Designing a minibinder for a Pleosporales glutathione S-transferase

Target, glutathione S-transferase from Pleosporales: MTLHEIRLFHSPGSCSTAAHILLKESGLPFSTEVINVMQGFPAEFLHLNPKGRVPFLHMDGETITEMPAIMTAIAQLVPDKKFLGSTNLDIVRSYEWFNFLAGDLHAQGFFTFFRPHYFADDEATYDSIREKGRTKIYKCYAIIEEKLEGVHAVGSAFSAVDAYLLPFYRWGTANEFATKERYPKYTKLVENLAGMESVRAVCEAEGIDPMFGRRPQL

Starting binder: MEKFDFDKFDIDDLRRLARRMPEPKKNQKKSEKELREFMARQLNGDFAEFYADDPKFMKEFREARKRAQ

The two are predicted to dock like this:
């Protein structure tokens, strides 16, 4: 029996929740380290990741960063789970989804919406820059809604892409971008995820709701 | 996991922080209770990473936190 040393460094409710779900669904033993990014990256972990950022996966002495790479590393440890799908084309479609979610939705959408200072020094322009981010987020959600054909993004079974879609839906509800009326197929995918024992366990451990980022008690 | 207690923060500090967050005019219309709940959802939850990588926001946040302690 091959045992792996697996430790996920994460921030609850961030995109790292997808990797946490994937680890739980894998059945592999693992540990987690919650990093409160608002308090700074702990100096004791800089030797593992000198970039001082989360998420990262420490696996058998290797540090792996970036959500798509982290999820690919986990999928490769349990190939029988088919976390990237069952066929060669499924794997290609998983990478297509990964790049769209990380690049278009996360980086061009949400980062622009929250970080106008990356694009201009003149604060008088910030609201217009934020609105460009909002427009991009809506376009990405419309693309997600159009592409989904069932409760799984890739093939006919749970995959890493489904896990990755969950935190973006939650962010959408928290900022009033996503509703059941606007995106019924995306909502149905996330409802299916919320019914999974692994997803419920991870969300309980992170102290988050599986579907909503803006519950009164949060 | 460690969470910030925004009930301990000076309301003037929270209003200054809110000017650097999305929809700043809408945020200023929030009651004190609503603003503290908003801060908790944003900074103790899902969106902390977006603010942690903003040096001006973090400078003001650290100063506000010291005053709250």

All structures and effects on binding described here are computed, not measured.

1. Phe50→Ile changes a residue in the binder's fourth helix that nestles among target His106, Phe110, Phe111, Phe114 and Trp171, its backbone hydrogen bonding to Arg115. Is a colleague right to expect weaker binding than from the parent, meaning the best design so far? Prediction: yes, weaker. No reliable bound arrangement emerges. A short, branched side chain probably cannot fill this aromatic pocket as a flat ring does.

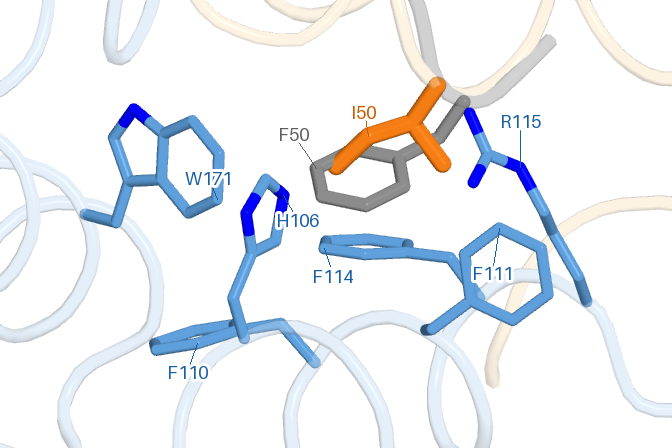
Phe50→Ile, with the old side chain gray, the new one orange, and target residues including His106, Phe114 and Trp171 blue. Throughout, dashed lines are the polar contacts of just the one model drawn; some don't hold up in repeat predictions, and the text doesn't count them.

2. Met58→Ser replaces a side chain in the binder's fifth helix that rests against target Met38. Is it an upgrade? Prediction: no, a downgrade. Ser58 makes no lasting contact with the target, although binder Phe57 now reaches Met38. Serine is likely too small and polar to cover that greasy side chain, and its neighbor apparently does not make up the loss.

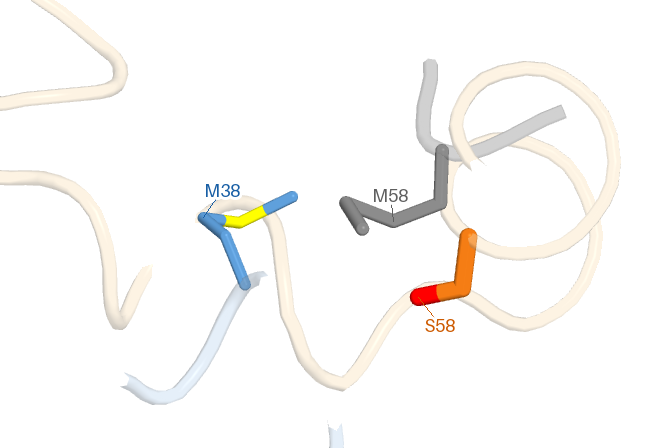
Met58→Ser beside target Met38.

3. Asp46→Lys reverses the charge of a binder loop residue that touches target Gly13 and forms a salt bridge with Arg170. Should this design bind more tightly than the parent? Prediction: no, far less tightly. The binder has no convincing placement on the target. A long, positive side chain may both crowd this spot and repel Arg170.

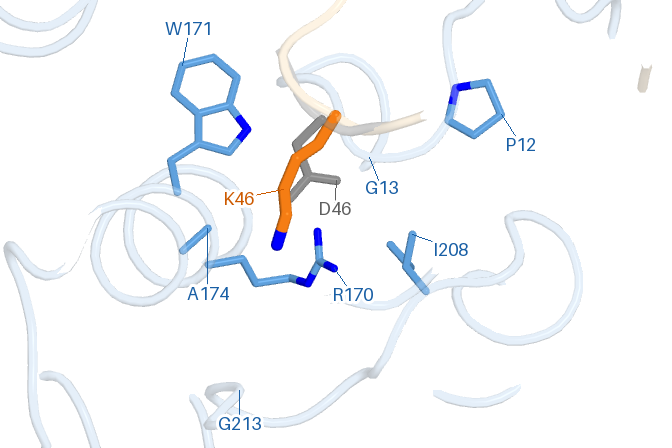
Asp46→Lys near target Gly13, Arg170 and Trp171.

4. Phe50→Val/Arg65→Glu alters the binder's ring in the aromatic pocket along with a fifth-helix arginine that only grazes target Gln39. What does the pair do to affinity? Prediction: it reduces it, and the bound arrangement becomes uncertain. Losing the ring is the likelier cause, since isoleucine there also fares poorly, but the charge reversal is not tested separately. The starting binder remains the parent.

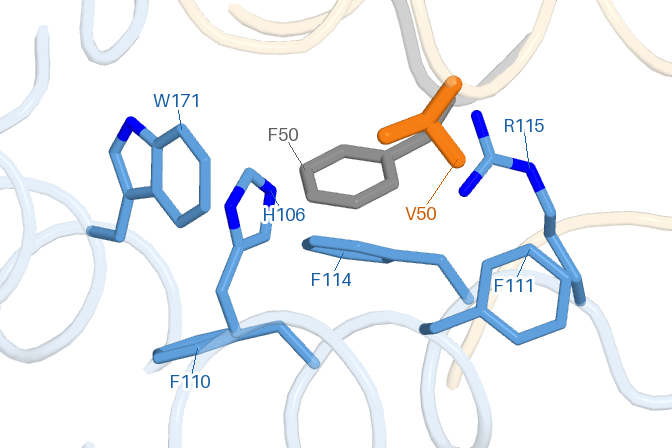
Phe50→Val among target His106, Phe110, Phe111, Phe114 and Trp171.

5. Asp46→Ala removes the binder's loop carboxylate that lies by target Gly13 and pairs with Arg170. Is it true, as a colleague expects, that this design binds more poorly than the parent? Prediction: no, it binds more strongly, and it becomes the new parent. Ala46 sits against Gly13 and Trp171. Elsewhere, binder Glu49 loses its hydrogen bond to target His106, and binder Arg41 comes near the like-charged target Arg214. A small, neutral residue may fit this spot well enough to outweigh the salt bridge, since a charged group pays a price for shedding water.

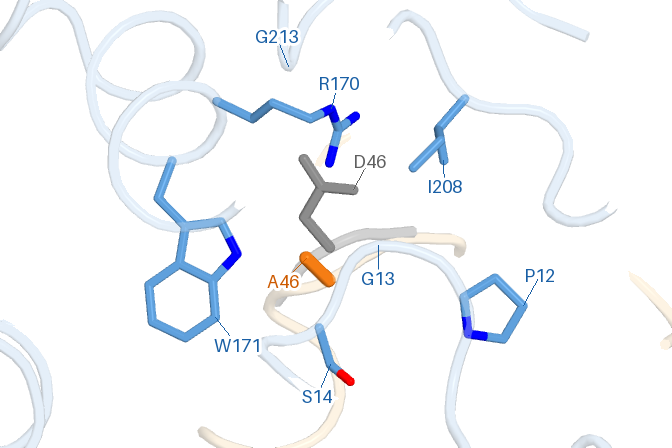
Asp46→Ala near target Gly13, Arg170 and Trp171.

6. Met1→Val/Tyr51→Val changes the binder's first residue, which lies across target Pro12, Val34 and Asn36, and a fourth-helix ring that leans on target Phe114. Is this an upgrade? Prediction: no, a large downgrade. Val1 reaches only Val34, and Val51 touches Met38 instead of Phe114. Binder Phe4 picks up target Gln39, while binder Phe50 stops packing against Arg115. Both valines probably cover too little surface, though the blame cannot be divided between them.

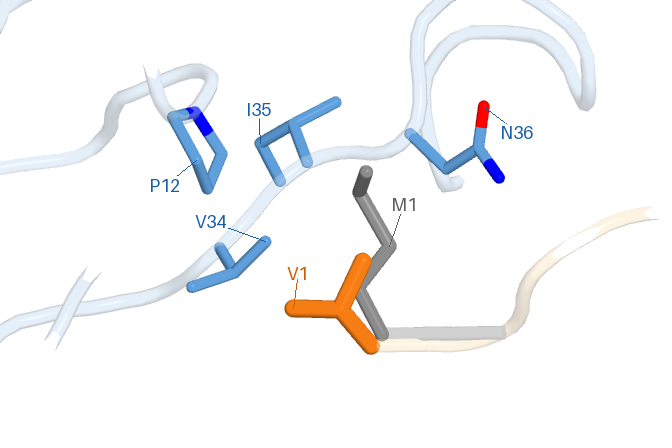
Met1→Val beside target Pro12, Val34 and Asn36.

7. Glu2→Thr shortens a residue in the binder's opening loop that hydrogen bonds to target Gln39 and, through the backbone, to Asn36. Is tighter binding expected? Prediction: no, about as tight, so the parent stays. Thr2 keeps the backbone bond and loses the one to Gln39. That bond likely adds little, as is common where water can stand in as a partner.

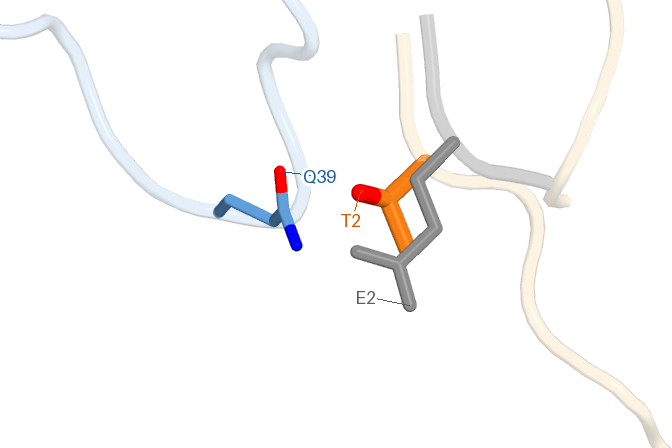
Glu2→Thr beside target Gln39.

8. Phe47→Leu replaces a ring in the binder's fourth helix that presses on target Phe114, Trp171 and Ala174. What happens to affinity? Prediction: it falls. Leu47 retains Phe114 and Trp171 but misses Ala174, and binder Glu49 gains a contact with Trp171 as Ala46 loses its own. Leucine is hydrophobic too, so its shorter reach and forked shape are the likely problem.

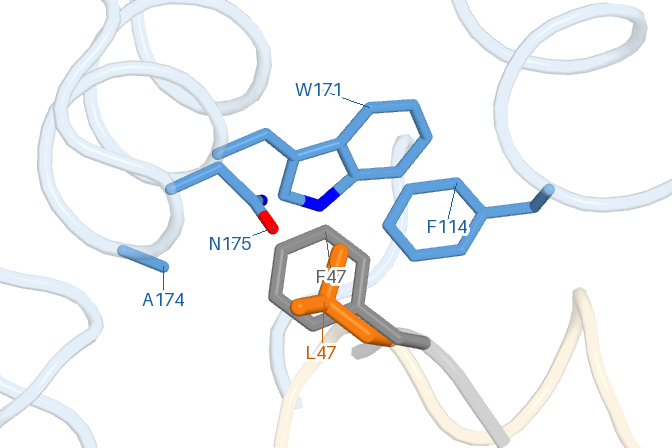
Phe47→Leu among target Phe114, Trp171, Ala174 and Asn175.

9. Pro22→Asp/Asp54→Ser changes two binder loop residues. Pro22 is tucked against target Phe113, Phe114 and Arg130, while Asp54 touches and hydrogen bonds to target His117. Would a colleague be right to forecast poorer binding? Prediction: yes, far poorer. No dependable model of the complex results. Putting a charge against aromatic rings and giving up proline's rigidity could explain this, but the change beside His117 may contribute too.

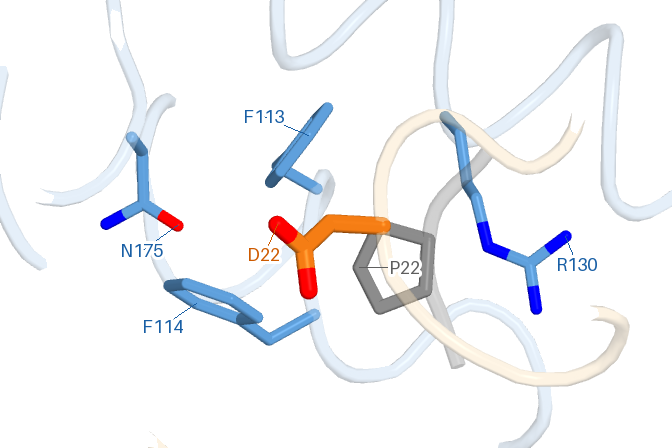
Pro22→Asp near target Phe113, Phe114 and Arg130.

10. Glu23→Tyr swaps out a binder loop residue that lies along target Arg134 and forms a salt bridge with it. Is it an upgrade? Prediction: no, more of a sidegrade, and it is not kept. Tyr23 contacts target Phe113 instead, and binder Phe4 gains target Gln39. Binder Lys26 loses its salt bridge to target Glu176, and binder Ala46 its contact with Trp171. The new packing may roughly offset these losses.

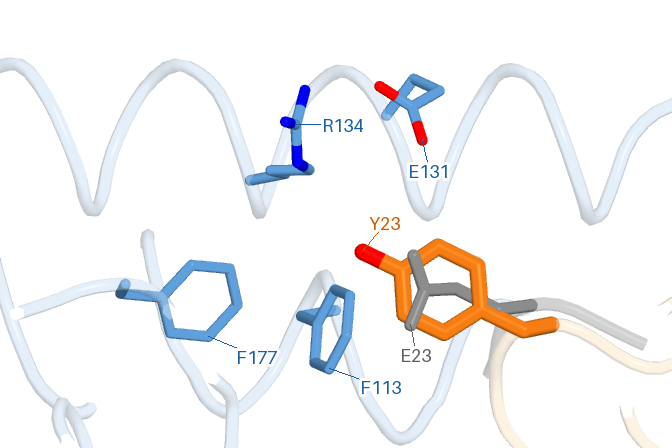
Glu23→Tyr near target Phe113, Glu131 and Arg134.

11. Glu2→Ala trims the binder residue that bonds to target Gln39 and Asn36 down to a methyl side chain. Should it bind more tightly than the parent? Prediction: no, just as tightly, leaving the parent in place. The backbone bond to Asn36 survives, and binder Phe4 touches Gln39. Together with the threonine result, this suggests that the glutamate side chain is dispensable.

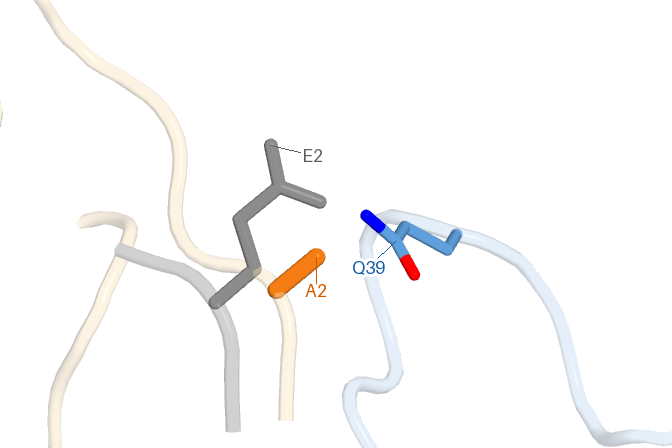
Glu2→Ala beside target Gln39.

12. Lys3→Leu/Glu23→Asp changes a residue in the binder's opening loop with no consistent target contact, and shortens the acid paired with target Arg134. What does this do to affinity? Prediction: it raises it, and both mutations pass into the new parent. Asp23 keeps the salt bridge but lies near the negative target Glu131, and Leu3 has no lasting partner in this model. Binder Arg41 is no longer close in charge contact with target Arg214, and binder Phe50 loses target Phe111. These shifts do not clearly explain the gain, and neither mutation can be credited alone.

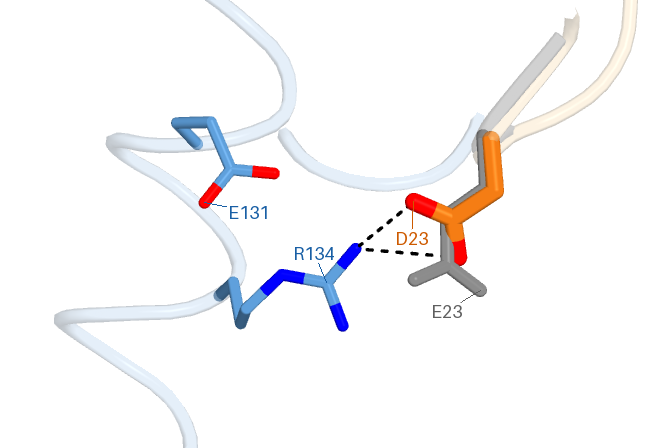
Glu23→Asp near target Glu131 and Arg134.

13. Arg20→Tyr/Phe47→Gln alters two binder helices. Arg20, in the first, has a salt bridge to target Glu123 and a backbone hydrogen bond to Arg130. Phe47, in the fourth, rests on target Phe114, Trp171 and Ala174. Does a colleague's forecast of weaker binding hold? Prediction: yes, binding weakens. Tyr20 only brushes Arg130, Gln47 keeps just Phe114, and binder Lys56 also loses its salt bridge to Glu123. The lost charge pairing, a polar amide on a hydrophobic patch, or both could be responsible.

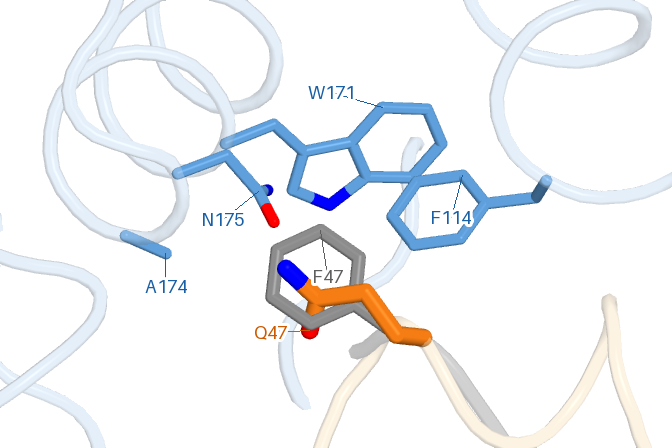
Phe47→Gln among target Phe114, Trp171, Ala174 and Asn175.

14. Phe47→Met puts a flexible chain in place of the binder's ring against target Phe114, Trp171 and Ala174. Is it an upgrade? Prediction: yes, an upgrade, and it is carried forward. Met47 holds Phe114 and Trp171 and reaches Asn175 in place of Ala174. Binder Gln42 gains a hydrogen bond to Asn175 and binder Phe50 regains Phe111, though Ala46 stops packing against Trp171. Unbranched and nonpolar, methionine probably follows this surface better than a rigid ring, a forked leucine or a polar glutamine.

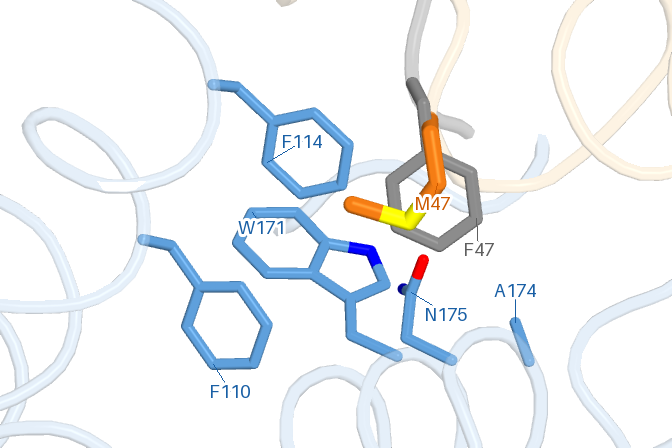
Phe47→Met among target Phe114, Trp171, Ala174 and Asn175.

15. Leu43→Tyr enlarges a residue in the binder's third helix that sits against target Met38. Is this design expected to bind more tightly? Prediction: no, much less tightly. Tyr43 still touches Met38, but binder Met1 and Glu2 both lose their hold on target Asn36, and binder Phe50 loses Phe111. The bulky ring may push the binder out of register, disturbing contacts well beyond its own position.

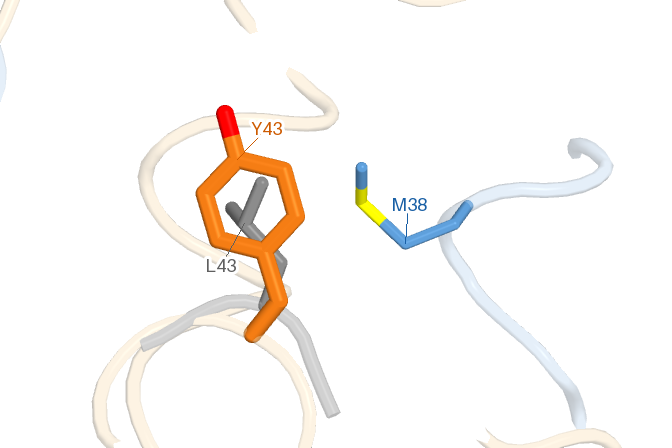
Leu43→Tyr beside target Met38.

16. Glu49→Asn neutralizes and shortens a residue in the binder's fourth helix that touches target Trp171 and makes a backbone hydrogen bond to Arg115. How does affinity respond? Prediction: it stays about the same, and the parent is retained. Asn49 keeps the backbone bond and trades Trp171 for target Val37. The backbone interaction may matter more here than the charge.

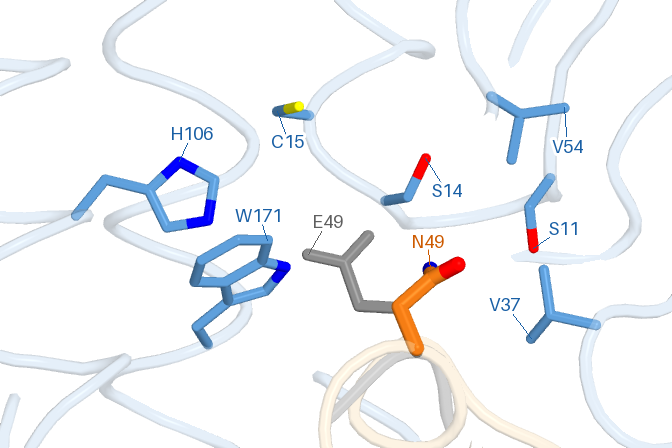
Glu49→Asn near target Val37, His106 and Trp171.

The best design overall is design 14, which carries Lys3→Leu/Glu23→Asp/Asp46→Ala/Phe47→Met. It is predicted to bind far better than the starting binder, and its interface is modelled with confidence. In that final model, binder Leu3 touches target Leu218, and Ala46 makes a backbone hydrogen bond to target Trp171.

Final binder: MELFDFDKFDIDDLRRLARRMPDPKKNQKKSEKELREFMARQLNGAMAEFYADDPKFMKEFREARKRAQ

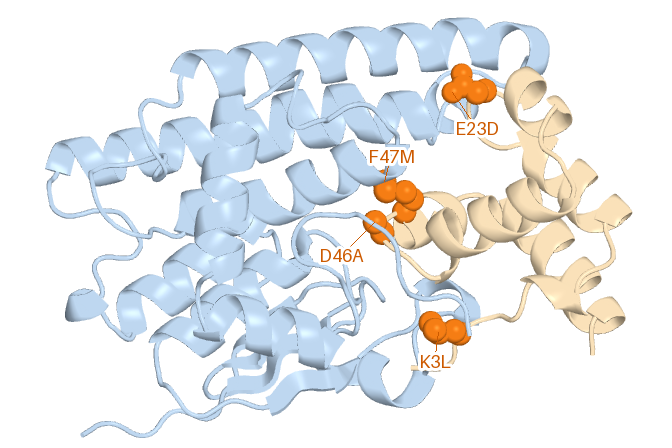
The whole final complex, with the target pale blue, the binder pale orange and the side chains that differ from the start as orange spheres.

What does this target want from a binder? The predictions favor a hydrophobic center built on the binder's fourth helix. Phenylalanine at binder position 50 fills the pocket of target His106, Phe110, Phe111, Phe114 and Trp171, while flexible methionine at 47 spans Phe114, Trp171 and Asn175. Beside them, position 46 does best with a small, neutral alanine. Target Met38 forms a second patch, favoring nonpolar side chains of moderate size such as binder Leu43 and Met58.

Binder Met1, Arg20, Pro22, Tyr51 and Asp54 look worth keeping, and Leu3 and Asp23 worth adopting together, although the evidence for each comes from paired mutations. Binder positions 2 and 49 tolerate the substitutions tried, all of which preserve their backbone hydrogen bonds, and position 23 can trade its salt bridge for aromatic packing.

The predictions argue against short, branched residues at binder position 50, leucine and probably polar residues at 47, lysine at 46, tyrosine at 43 and serine at 58. Overall, they favor a close fit to the target's hydrophobic surfaces over preserving every salt bridge.